The target is a DUF1203 domain-containing protein from Streptomyces.

Target sequence: MRRADDAGRPPVPVTDEEGGAPLRCCLRRSEPGESIVLVSYAPLRRWAAATGADPGPYDEQGPVFVHARKCAGPAGAELPFTGARRVVRRYSAAGHILGGRLVEDPDGFDAAFAEAFADPEVSLVHVRAVEYGCFLYEVRRG

Starting antibody Fv, numbered sequentially along each chain: VH: QVQLKESGPGLVAPSQSLSITCTVSGFSLPYDIVNWVRQPPGKGLEWLGMILEDGGAEYNSALKSRLSISKDNSKSQVFLKMNSLHTDDTARYYCARIDGSSQQYWGQGTTLTVSS VL: DIQMTQSPASLSASVGETVTITCRASGNIAFAVAWYQQKQGKSPQLLVYYALLLADGVPSRFSGSGSGTQYSLKINSLQPEDFGSYYCQHYESSPPTFGGGTKLEIK

A model of the two together, with the target as the first chain:
């Protein structure tokens, strides 16, 4: 069990009685009654630590849910969280934002990723909620 | 440091149009979302709409026919326009950079009075 | 649109009391709830985000709880500075609507 998250806070366990929370560990939504944990997560900071990038003012952290117990992870190649429109945000190799694009239709994600990675400056893409920009998952080149 | 500041006309007659400007600093409009919220005197908060990173806008469905939100990235400004004003549109109007993190940034708000 | 039903609309309490304010969403909002405090004449200030997390600088006597369609803000051991108005807001989908508000007044 993690003792501190990316913000230095203890994880917050909760039972999702009605289900539906987006899960970072397996990229699915929780089932009713599942035990899940809320943590602060800094995906760009983690990526930058591995690649040597310096995101500067674009570094951020925010809430994600994970399973309370060990999770098998994502099961397949199916794109997660396509049931709602999302923002596809593009980042350079330096970790700087290059822009974002609203994807309204579930069928538009593959095209949006292909368009993003057609630009050789783009190294990383985040998929984020539109309303208040919560991180959902990342997509890397290759 | 992130700052937002609203400026508007203060007093407008019914049936006229409103234009309020939100001037931002400390963050980049092409990469962020800005929200508009109003609060009539003595009443609660009402979300009006938001402008997305790509310049698209979302609106409160009850007000959508009268609202327009746009921005000028080069001037670091977001614009709220509302047509066909009623006295019920009298409120304090805020712009805000809201995300899902522990920090949110609100302007101080500007008061609009709609009166003959 | 998802509607937030906030209760009570007003509340009188004494310093040192514990109070709870609730919001019920008309559909599952999956913890995407913020709680705000607003002092008279001031902009709203974030207290709790994602239903459960305290914003930076918020005293630990504030806490958020809930899941699915039902969420609460609890204030233990009220202090004089806690009197004012409180709002919930969901942001699971557009429009991100606010609750009707709760005025918390000194008894």
């Amino acid at each position: 069990m993690r003792r501190a998250d990316d913000a230095g806070r203890p994880p917050v366990p909760v039972t999702d009685e009605e289900g539906g929370a987006p899960l970072r560990c397996c990229l699915r939504r929780s089932e009713p009654g599942e035990s899940i944990v809320l943590v602060s997560y800094a995906p760009l900071r983690r990526w930058a630590a591995a690649t040597g990038a310096d995101p500067g003012p674009y570094d951020e952290q925010g809430p994600v849910f994970v399973h309370a117990r060990k999770c098998a992870g994502p099961a397949g190649a199916e794109l997660p969280f396509t049931g709602a429109r999302r923002v596809v945000r593009r980042y350079s190799a330096a970790g700087h934002i290059l822009g974002g694009r609203l994807v309204e239709d579930p069928d538009g994600f593959d095209a949006a990723f292909a368009e993003a990675f057609a630009d050789p400056e783009v190294s990383l893409v985040h998929v984020r909620a539109v309303e208040y920009g919560c991180f959902l998952y990342e997509v890397r080149r290759g | 440091q992130v700052q937002l500041k609203e400026s508007g006309p203060g007093l407008v007659a019914p049936s006229q149009s409103l234009s309020i400007t939100c001037t931002v600093s400390g963050f980049s409009l092409p990469y962020d979302i800005v929200n508009w919220v109003r609060q009539p005197p003595g009443k609660g908060l009402e979300w009006l709409g938001m402008i997305l990173e790509d310049g698209g806008a979302e609106y409160n469905s009850a007000l959508k026919s009268r609202l327009s939100i746009s921005k000028d990235n080069s001037k670091s400004q977001v614009f709220l326009k509302m047509n066909s004003l009623h006295t019920d549109d009298t409120a304090r109007y805020y712009c805000a950079r809201i995300d899902g993190s522990s920090q949110q940034y609100w302007g101080q708000g500007t008061t609009l009075t709609v009166s003959s | 649109d998802i509607q937030m039903t906030q209760s009570p609309a007003s509340l009188s309490a004494s310093v040192g009391e514990t109070v709870t304010i609730t919001c019920r969403a008309s559909g599952n909002i999956a913890f995407a709830v913020a709680w705000y405090q607003q002092k008279q004449g001031k902009s709203p200030q974030l207290l709790v985000y994602y239903a459960l997390l305290l914003a930076d600088g918020v005293p630990s006597r504030f806490s958020g709880s809930g899941s699915g369609t039902q969420y609460s803000l609890k204030i233990n051991s009220l202090q004089p500075e806690d009197f004012g108005s409180y709002y919930c807001q969901h942001y699971e989908s557009s429009p991100p609507t606010f609750g009707g508000g709760t005025k918390l007044e000194i008894k």

All structures and binding outcomes here are computed, and none has been tested experimentally.

## Trial 1

Problem: VH S101 (CDR-H3) grazes target Q61, VL A30 (CDR-L1) grazes target G20 and A21, and VL Y50 (CDR-L2) rests on target L38, P63 and F65. What do VH S101Q, VL A30S and VL Y50F do?

Solution: Predicted binding is weaker, so the parent sequence stays. VH Q101 hydrogen-bonds to the target G62 backbone and VL F50 keeps its packing. VL T69 loses its hydrogen bonds to target E18, which may contribute.

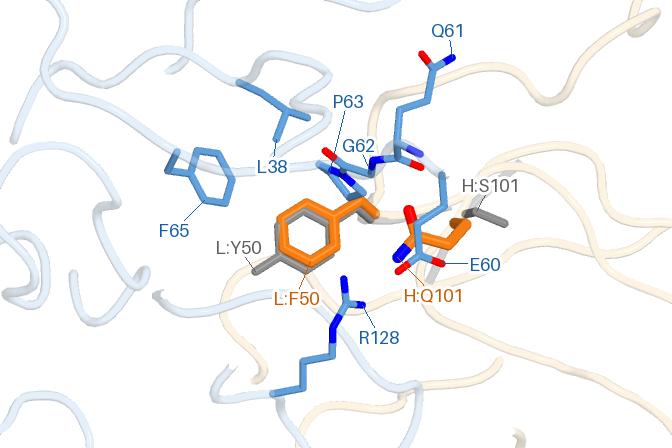
VL Y50F and VH S101Q near target L38, G62 and F65, with old side chains gray, new ones orange and target residues blue. These views use one predicted model apiece and draw its polar contacts as dashes; the text follows the consensus of the predictions, so the two can differ.

## Trial 2

Problem: VH S101 skims target Q61, neighboring VH S102 has no steady contact, and VL L53 (CDR-L2) lies against target L38. How do VH S101R, VH S102Y and VL L53A fare?

Solution: Computed binding is about level, and the parent sequence is kept. All the new side chains touch the target only lightly, suggesting that VL L53's packing is dispensable.

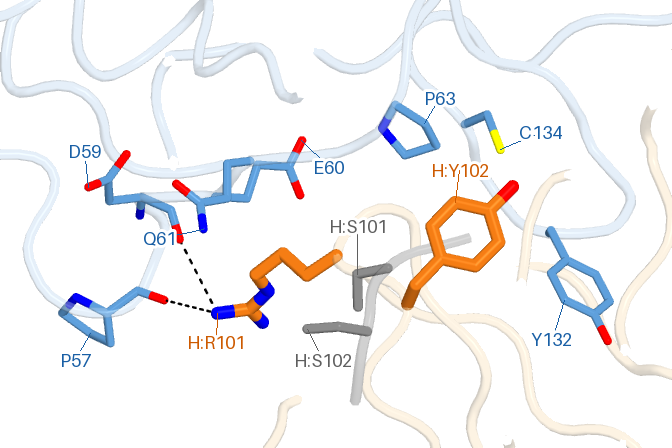
VH S101R and S102Y near target E60, Q61 and P63.

## Trial 3

Problem: VH G56 (CDR-H2) and VH S102 lack steady contacts, while VH E58 (CDR-H2) forms a salt bridge with target R85. What follows from VH G56I, E58D and S102H?

Solution: Predicted binding is stronger, making this the parent sequence. VH I56 reaches target L102, VH D58 preserves the salt bridge, and VH H102 finds no steady partner. The added hydrophobic contact plausibly helps, though no substitution is tested alone.

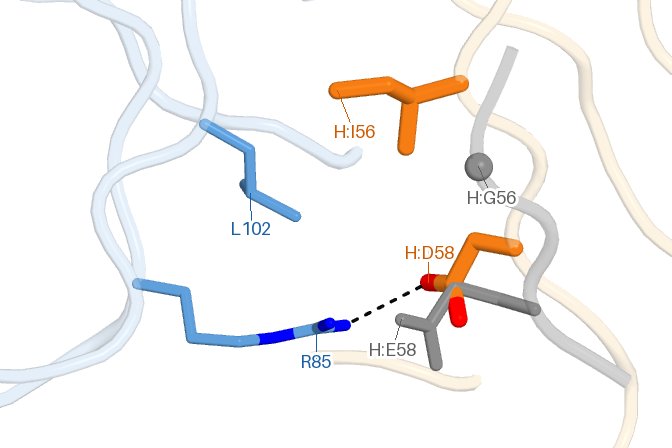
VH E58D and G56I with target R85 and L102.

## Trial 4

Problem: In CDR-H3, VH G100 brushes target Q61–P63, Y132 and C134, and VH Q104 brushes target Y132. VL S93 (CDR-L3) grazes target E131. Do VH G100T, VH Q104M and VL S93E help or hurt?

Solution: The design comes out ahead in the prediction and becomes the parent sequence. VH T100 nestles against target E60 and hydrogen-bonds to the backbone of target D59 and Q61, probably anchoring this loop. The other new residues remain peripheral.

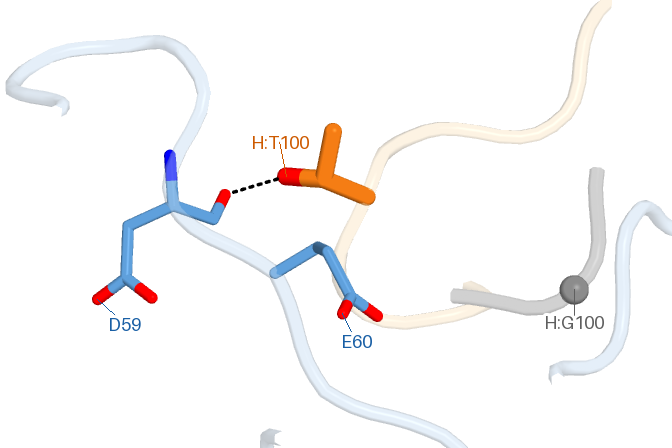
VH G100T near target D59 and E60, with the old binder overlaid on the new pose.

## Trial 5

Problem: In CDR-H1, VH F27 contacts target P57 and VH Y31 covers target I97–G99. VH E53 (CDR-H2) pairs with target R89. What do VH F27I, Y31K and E53Q change?

Solution: Predicted binding hardly moves, and the parent sequence stands. VH I27 loses contact, but VH K31 takes over target P57. VH Q53 hydrogen-bonds to target R89 while VH D54 supplies the salt bridge, so neighbors seem to compensate.

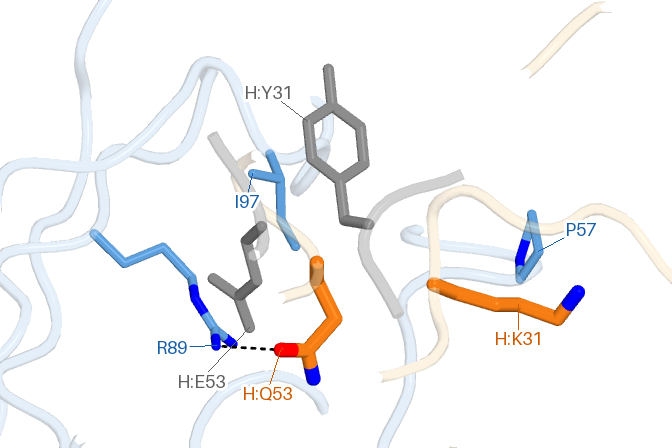
VH E53Q and Y31K near target P57, R89 and I97, with the old binder overlaid on the new pose.

## Trial 6

Problem: VH S101 and M104 lightly touch target Q61 and Y132, respectively, and VL L53 meets target L38. What happens with VH S101R, VH M104V and VL L53A?

Solution: The prediction is essentially unchanged, so none is kept. VH R101 forms a salt bridge with target D59 but approaches target R45, and attraction and repulsion may cancel.

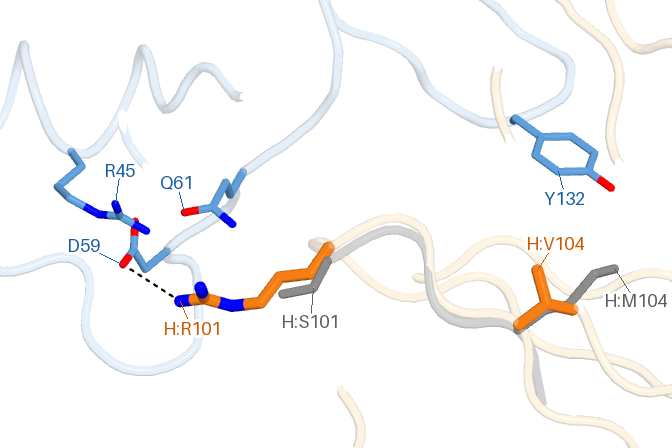
VH S101R and M104V near target R45, D59 and Y132.

## Trial 7

Problem: VH D54 (CDR-H2) contacts target G100, and VH I98 (CDR-H3) contacts target Y132. VL F31 (CDR-L1) sits among target V14, D16, A21, I36 and F65. How do VH D54H, VH I98Y and VL F31R fare?

Solution: Computed binding goes down sharply, and the parent sequence stays. The complex cannot be modelled reliably, leaving no contacts to interpret. Putting a charge into VL F31's largely hydrophobic site is one possible cause.

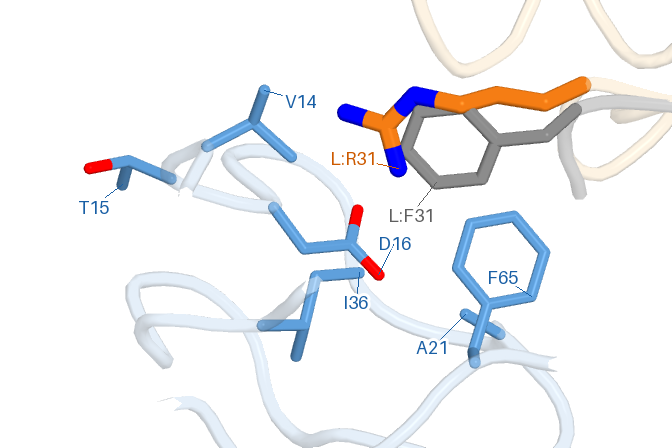
VL F31R near target V14, I36 and F65.

## Trial 8

Problem: VH L52 (CDR-H2) touches target L102, VL A34 (CDR-L1) touches target Y132, and VL L52 (CDR-L2) covers target V12, V14 and L38. What do VH L52G, VL A34L and VL L52T do?

Solution: They are expected to hurt greatly and are dropped. VL L34 still meets target Y132, but VH G52 loses contact and VL T52 only grazes target L38. Lost hydrophobic packing is the likely cost.

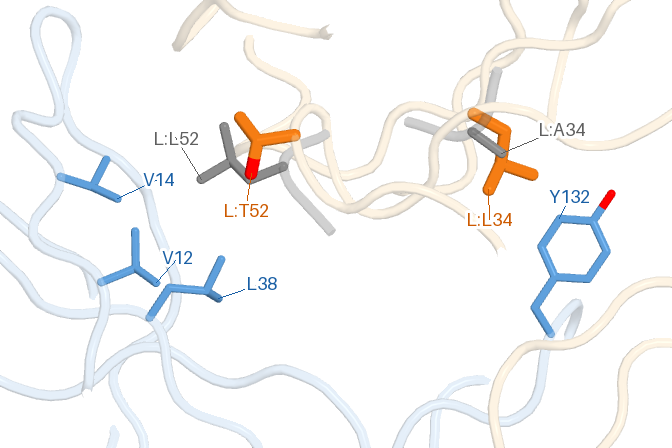
VL L52T and A34L near target V12, V14, L38 and Y132.

## Trial 9

Problem: VH Y31 covers target I97–G99, and VH S101 skims target Q61. Framework residue VL Y49 hydrogen-bonds to target R9 and leans on target P63. What follows from VH Y31D, VH S101V and VL Y49R?

Solution: Predicted binding is far weaker, leaving the parent sequence in place. VH D31 hydrogen-bonds to target Y58 and VH V101 gains packing, but VL R49 loses the bond to target R9, perhaps through repulsion. VH T100 also loses its backbone bond to target Q61.

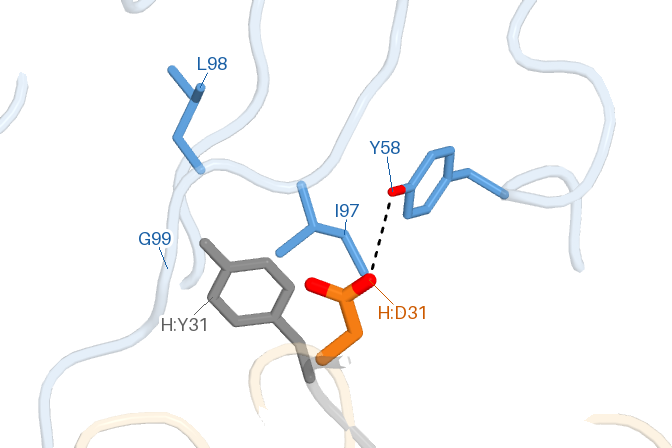
VH Y31D near target Y58 and I97–G99.

## Trial 10

Problem: VH L52 meets target L102, and VL F31 fills its hydrophobic site. VH H102 now contacts target P63 and hydrogen-bonds to the backbone of target Q61 and Y132. Do VH L52F, VH H102S and VL F31G help or hurt?

Solution: The design comes out behind in the prediction and is set aside. VH F52 adds target V87, but VH S102 retains only the target Y132 bond and VL G31 loses contact. The emptied site probably outweighs the gain.

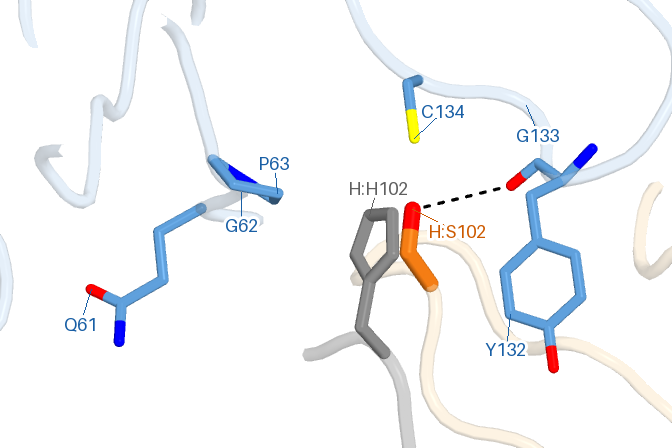
VH H102S near target Q61, P63 and Y132.

## Trial 11

Problem: VH L29 (CDR-H1) rests on target Y58, while VL F31 and L52 cover the patch around target V14. What do VH L29P, VL F31P and VL L52I change?

Solution: Computed binding falls steeply, so the parent sequence remains. VH P29 loses contact, VL P31 contacts target P22 and F65, and VL I52 holds only target L38. Both VL replacements are nonpolar yet leave target V14, suggesting that shape matters too.

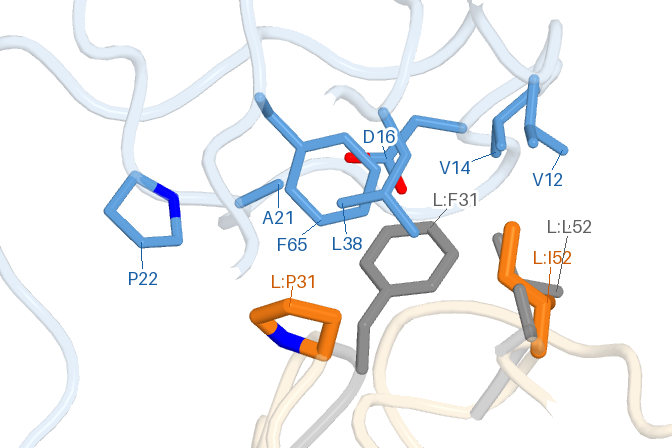
VL F31P and L52I near target V14, P22, L38 and F65.

## Trial 12

Problem: VH Y31 covers target I97–G99, VL L52 covers target V12, V14 and L38, and VL E92 (CDR-L3) pairs with target R29. What happens with VH Y31L, VL L52G and VL E92D?

Solution: These are expected to hurt and are not kept. VH L31 moves to target P57 and Y58, and VL D92 loses the salt bridge. VL G52 has no side chain to cover the hydrophobic patch, a likely penalty.

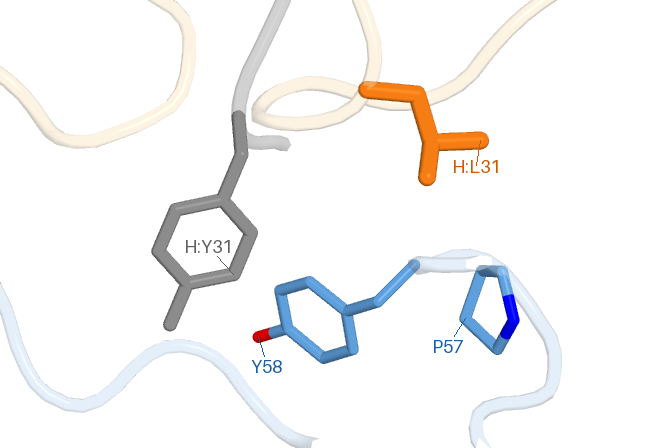
VH Y31L near target P57 and Y58, with the old binder overlaid on the new pose.

## Trial 13

Problem: VH I33 (CDR-H1) grazes target V130, VL A34 meets target Y132, and VL Y49 engages target R9 and P63. How do VH I33L, VL A34V and VL Y49K fare?

Solution: Predicted binding is weaker, and the parent sequence holds. VH L33 gains target Y132 as VL V34 loosens from it. VL K49 loses contact, again suggesting that a positive charge is unwelcome near target R9.

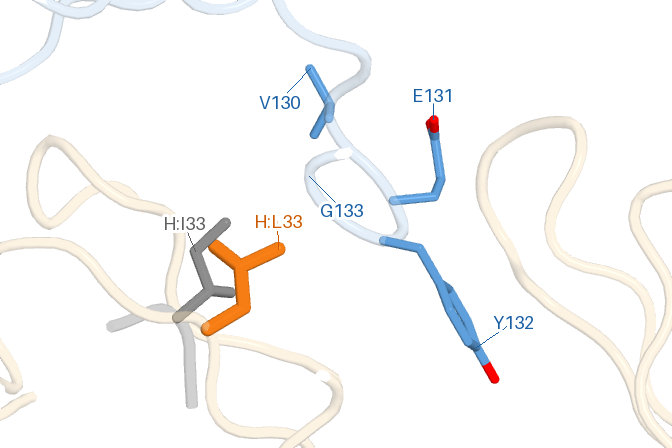
VH I33L near target V130 and Y132.

## Trial 14

Problem: VL Y50 rests on target L38, P63 and F65, VL Y91 (CDR-L3) on target E131 and Y132, and VL E92 pairs with target R29. What do VL Y50L, Y91F and E92D do?

Solution: Computed binding stays about the same, as does the parent sequence. VL L50 keeps its partners and VL F91 keeps target Y132, so nonpolar packing may suffice. The salt bridge lost with VL D92 appears expendable.

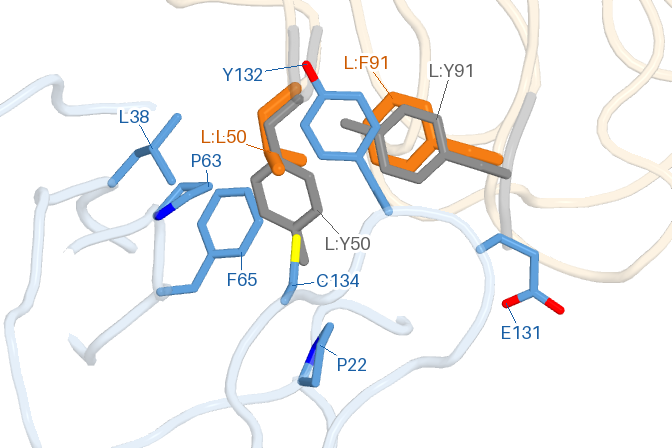
VL Y50L and Y91F near target L38, F65 and Y132.

## Trial 15

Problem: VH L29 touches target Y58, VH I98 touches target Y132, and VL S94 (CDR-L3) hydrogen-bonds to target R85 and E131. What follows from VH L29F, VH I98M and VL S94R?

Solution: The prediction shows little difference, so none carries forward. VH F29 loses contact and VH M98 keeps it. VL R94 pairs with target E104 but sits beside target R85, possibly offsetting the benefit.

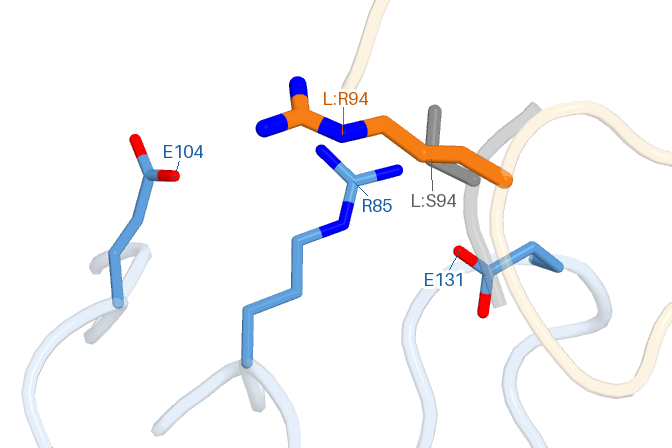
VL S94R near target R85, E104 and E131.

## Trial 16

Problem: VH E53 pairs with target R89, VL I29 (CDR-L1) has no steady contact, and VL L53 meets target L38. Do VH E53P, VL I29V and VL L53A help or hurt?

Solution: Computed binding goes up, giving a new parent sequence. The new residues make little or no contact, but VH D54 settles against target R89 and VH M50 against target Y132. Proline may favorably reshape CDR-H2, though the contacts do not establish this.

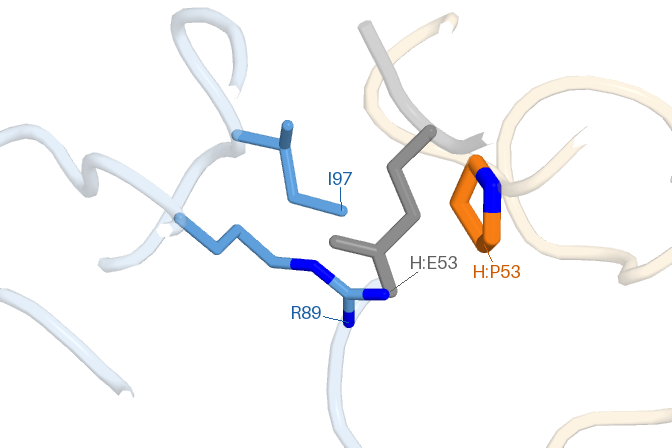
VH E53P near target R89 and I97, with the old binder overlaid on the new pose.

## Trial 17

Problem: VH P30 (CDR-H1) grazes target Y58, and VH L52 now only skims the area around target V87. VL L52 covers target V12, V14, L38 and F65. What do VH P30I, VH L52P and VL L52E change?

Solution: The design comes out far behind in the prediction and is dropped. VH I30 stays peripheral, VH P52 loses contact, and VL E52 merely brushes target V14. A carboxylate probably suits this hydrophobic patch poorly.

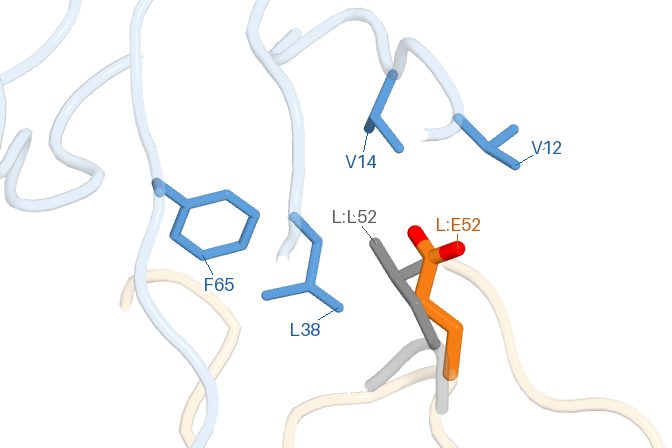
VL L52E near target V12, V14, L38 and F65.

## What the predictions favor

The best design comes from trial 16, with far stronger predicted binding than the start. It carries VH E53P, G56I, E58D, G100T, S102H and Q104M, plus VL I29V, L53A and S93E.

Final sequence: VH: QVQLKESGPGLVAPSQSLSITCTVSGFSLPYDIVNWVRQPPGKGLEWLGMILPDGIADYNSALKSRLSISKDNSKSQVFLKMNSLHTDDTARYYCARIDTSHQMYWGQGTTLTVSS VL: DIQMTQSPASLSASVGETVTITCRASGNVAFAVAWYQQKQGKSPQLLVYYALALADGVPSRFSGSGSGTQYSLKINSLQPEDFGSYYCQHYEESPPTFGGGTKLEIK

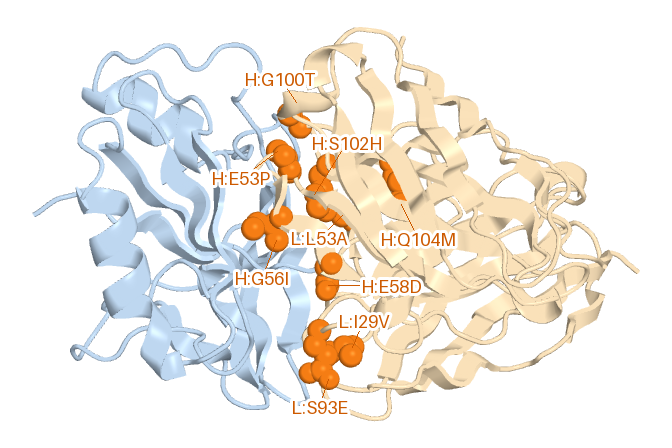
The final complex, with the target pale blue, the binder pale orange and side chains that differ from the start as orange spheres.

Because substitutions come in groups, single-position lessons are inferences. The predictions favor phenylalanine at VL 31 and leucine at VL 52 over the target's V14 and F65 patch, with tyrosine at VL 49 beside target R9 and P63. Nonpolar side chains at VL 50, and at VH 98 and VL 91 around target Y132, keep their packing through conservative changes.

They also favor isoleucine at VH 56 against target L102, threonine at VH 100 along the target D59–Q61 backbone, and acidic VH 54 and 58 facing target R89 and R85. Avoid shrinking, reshaping or charging VL 31 and 52, or making VL 49 positive. Every trial replacing VH L52 also lowers predicted binding, and new salt bridges beside a like charge bring no evident gain.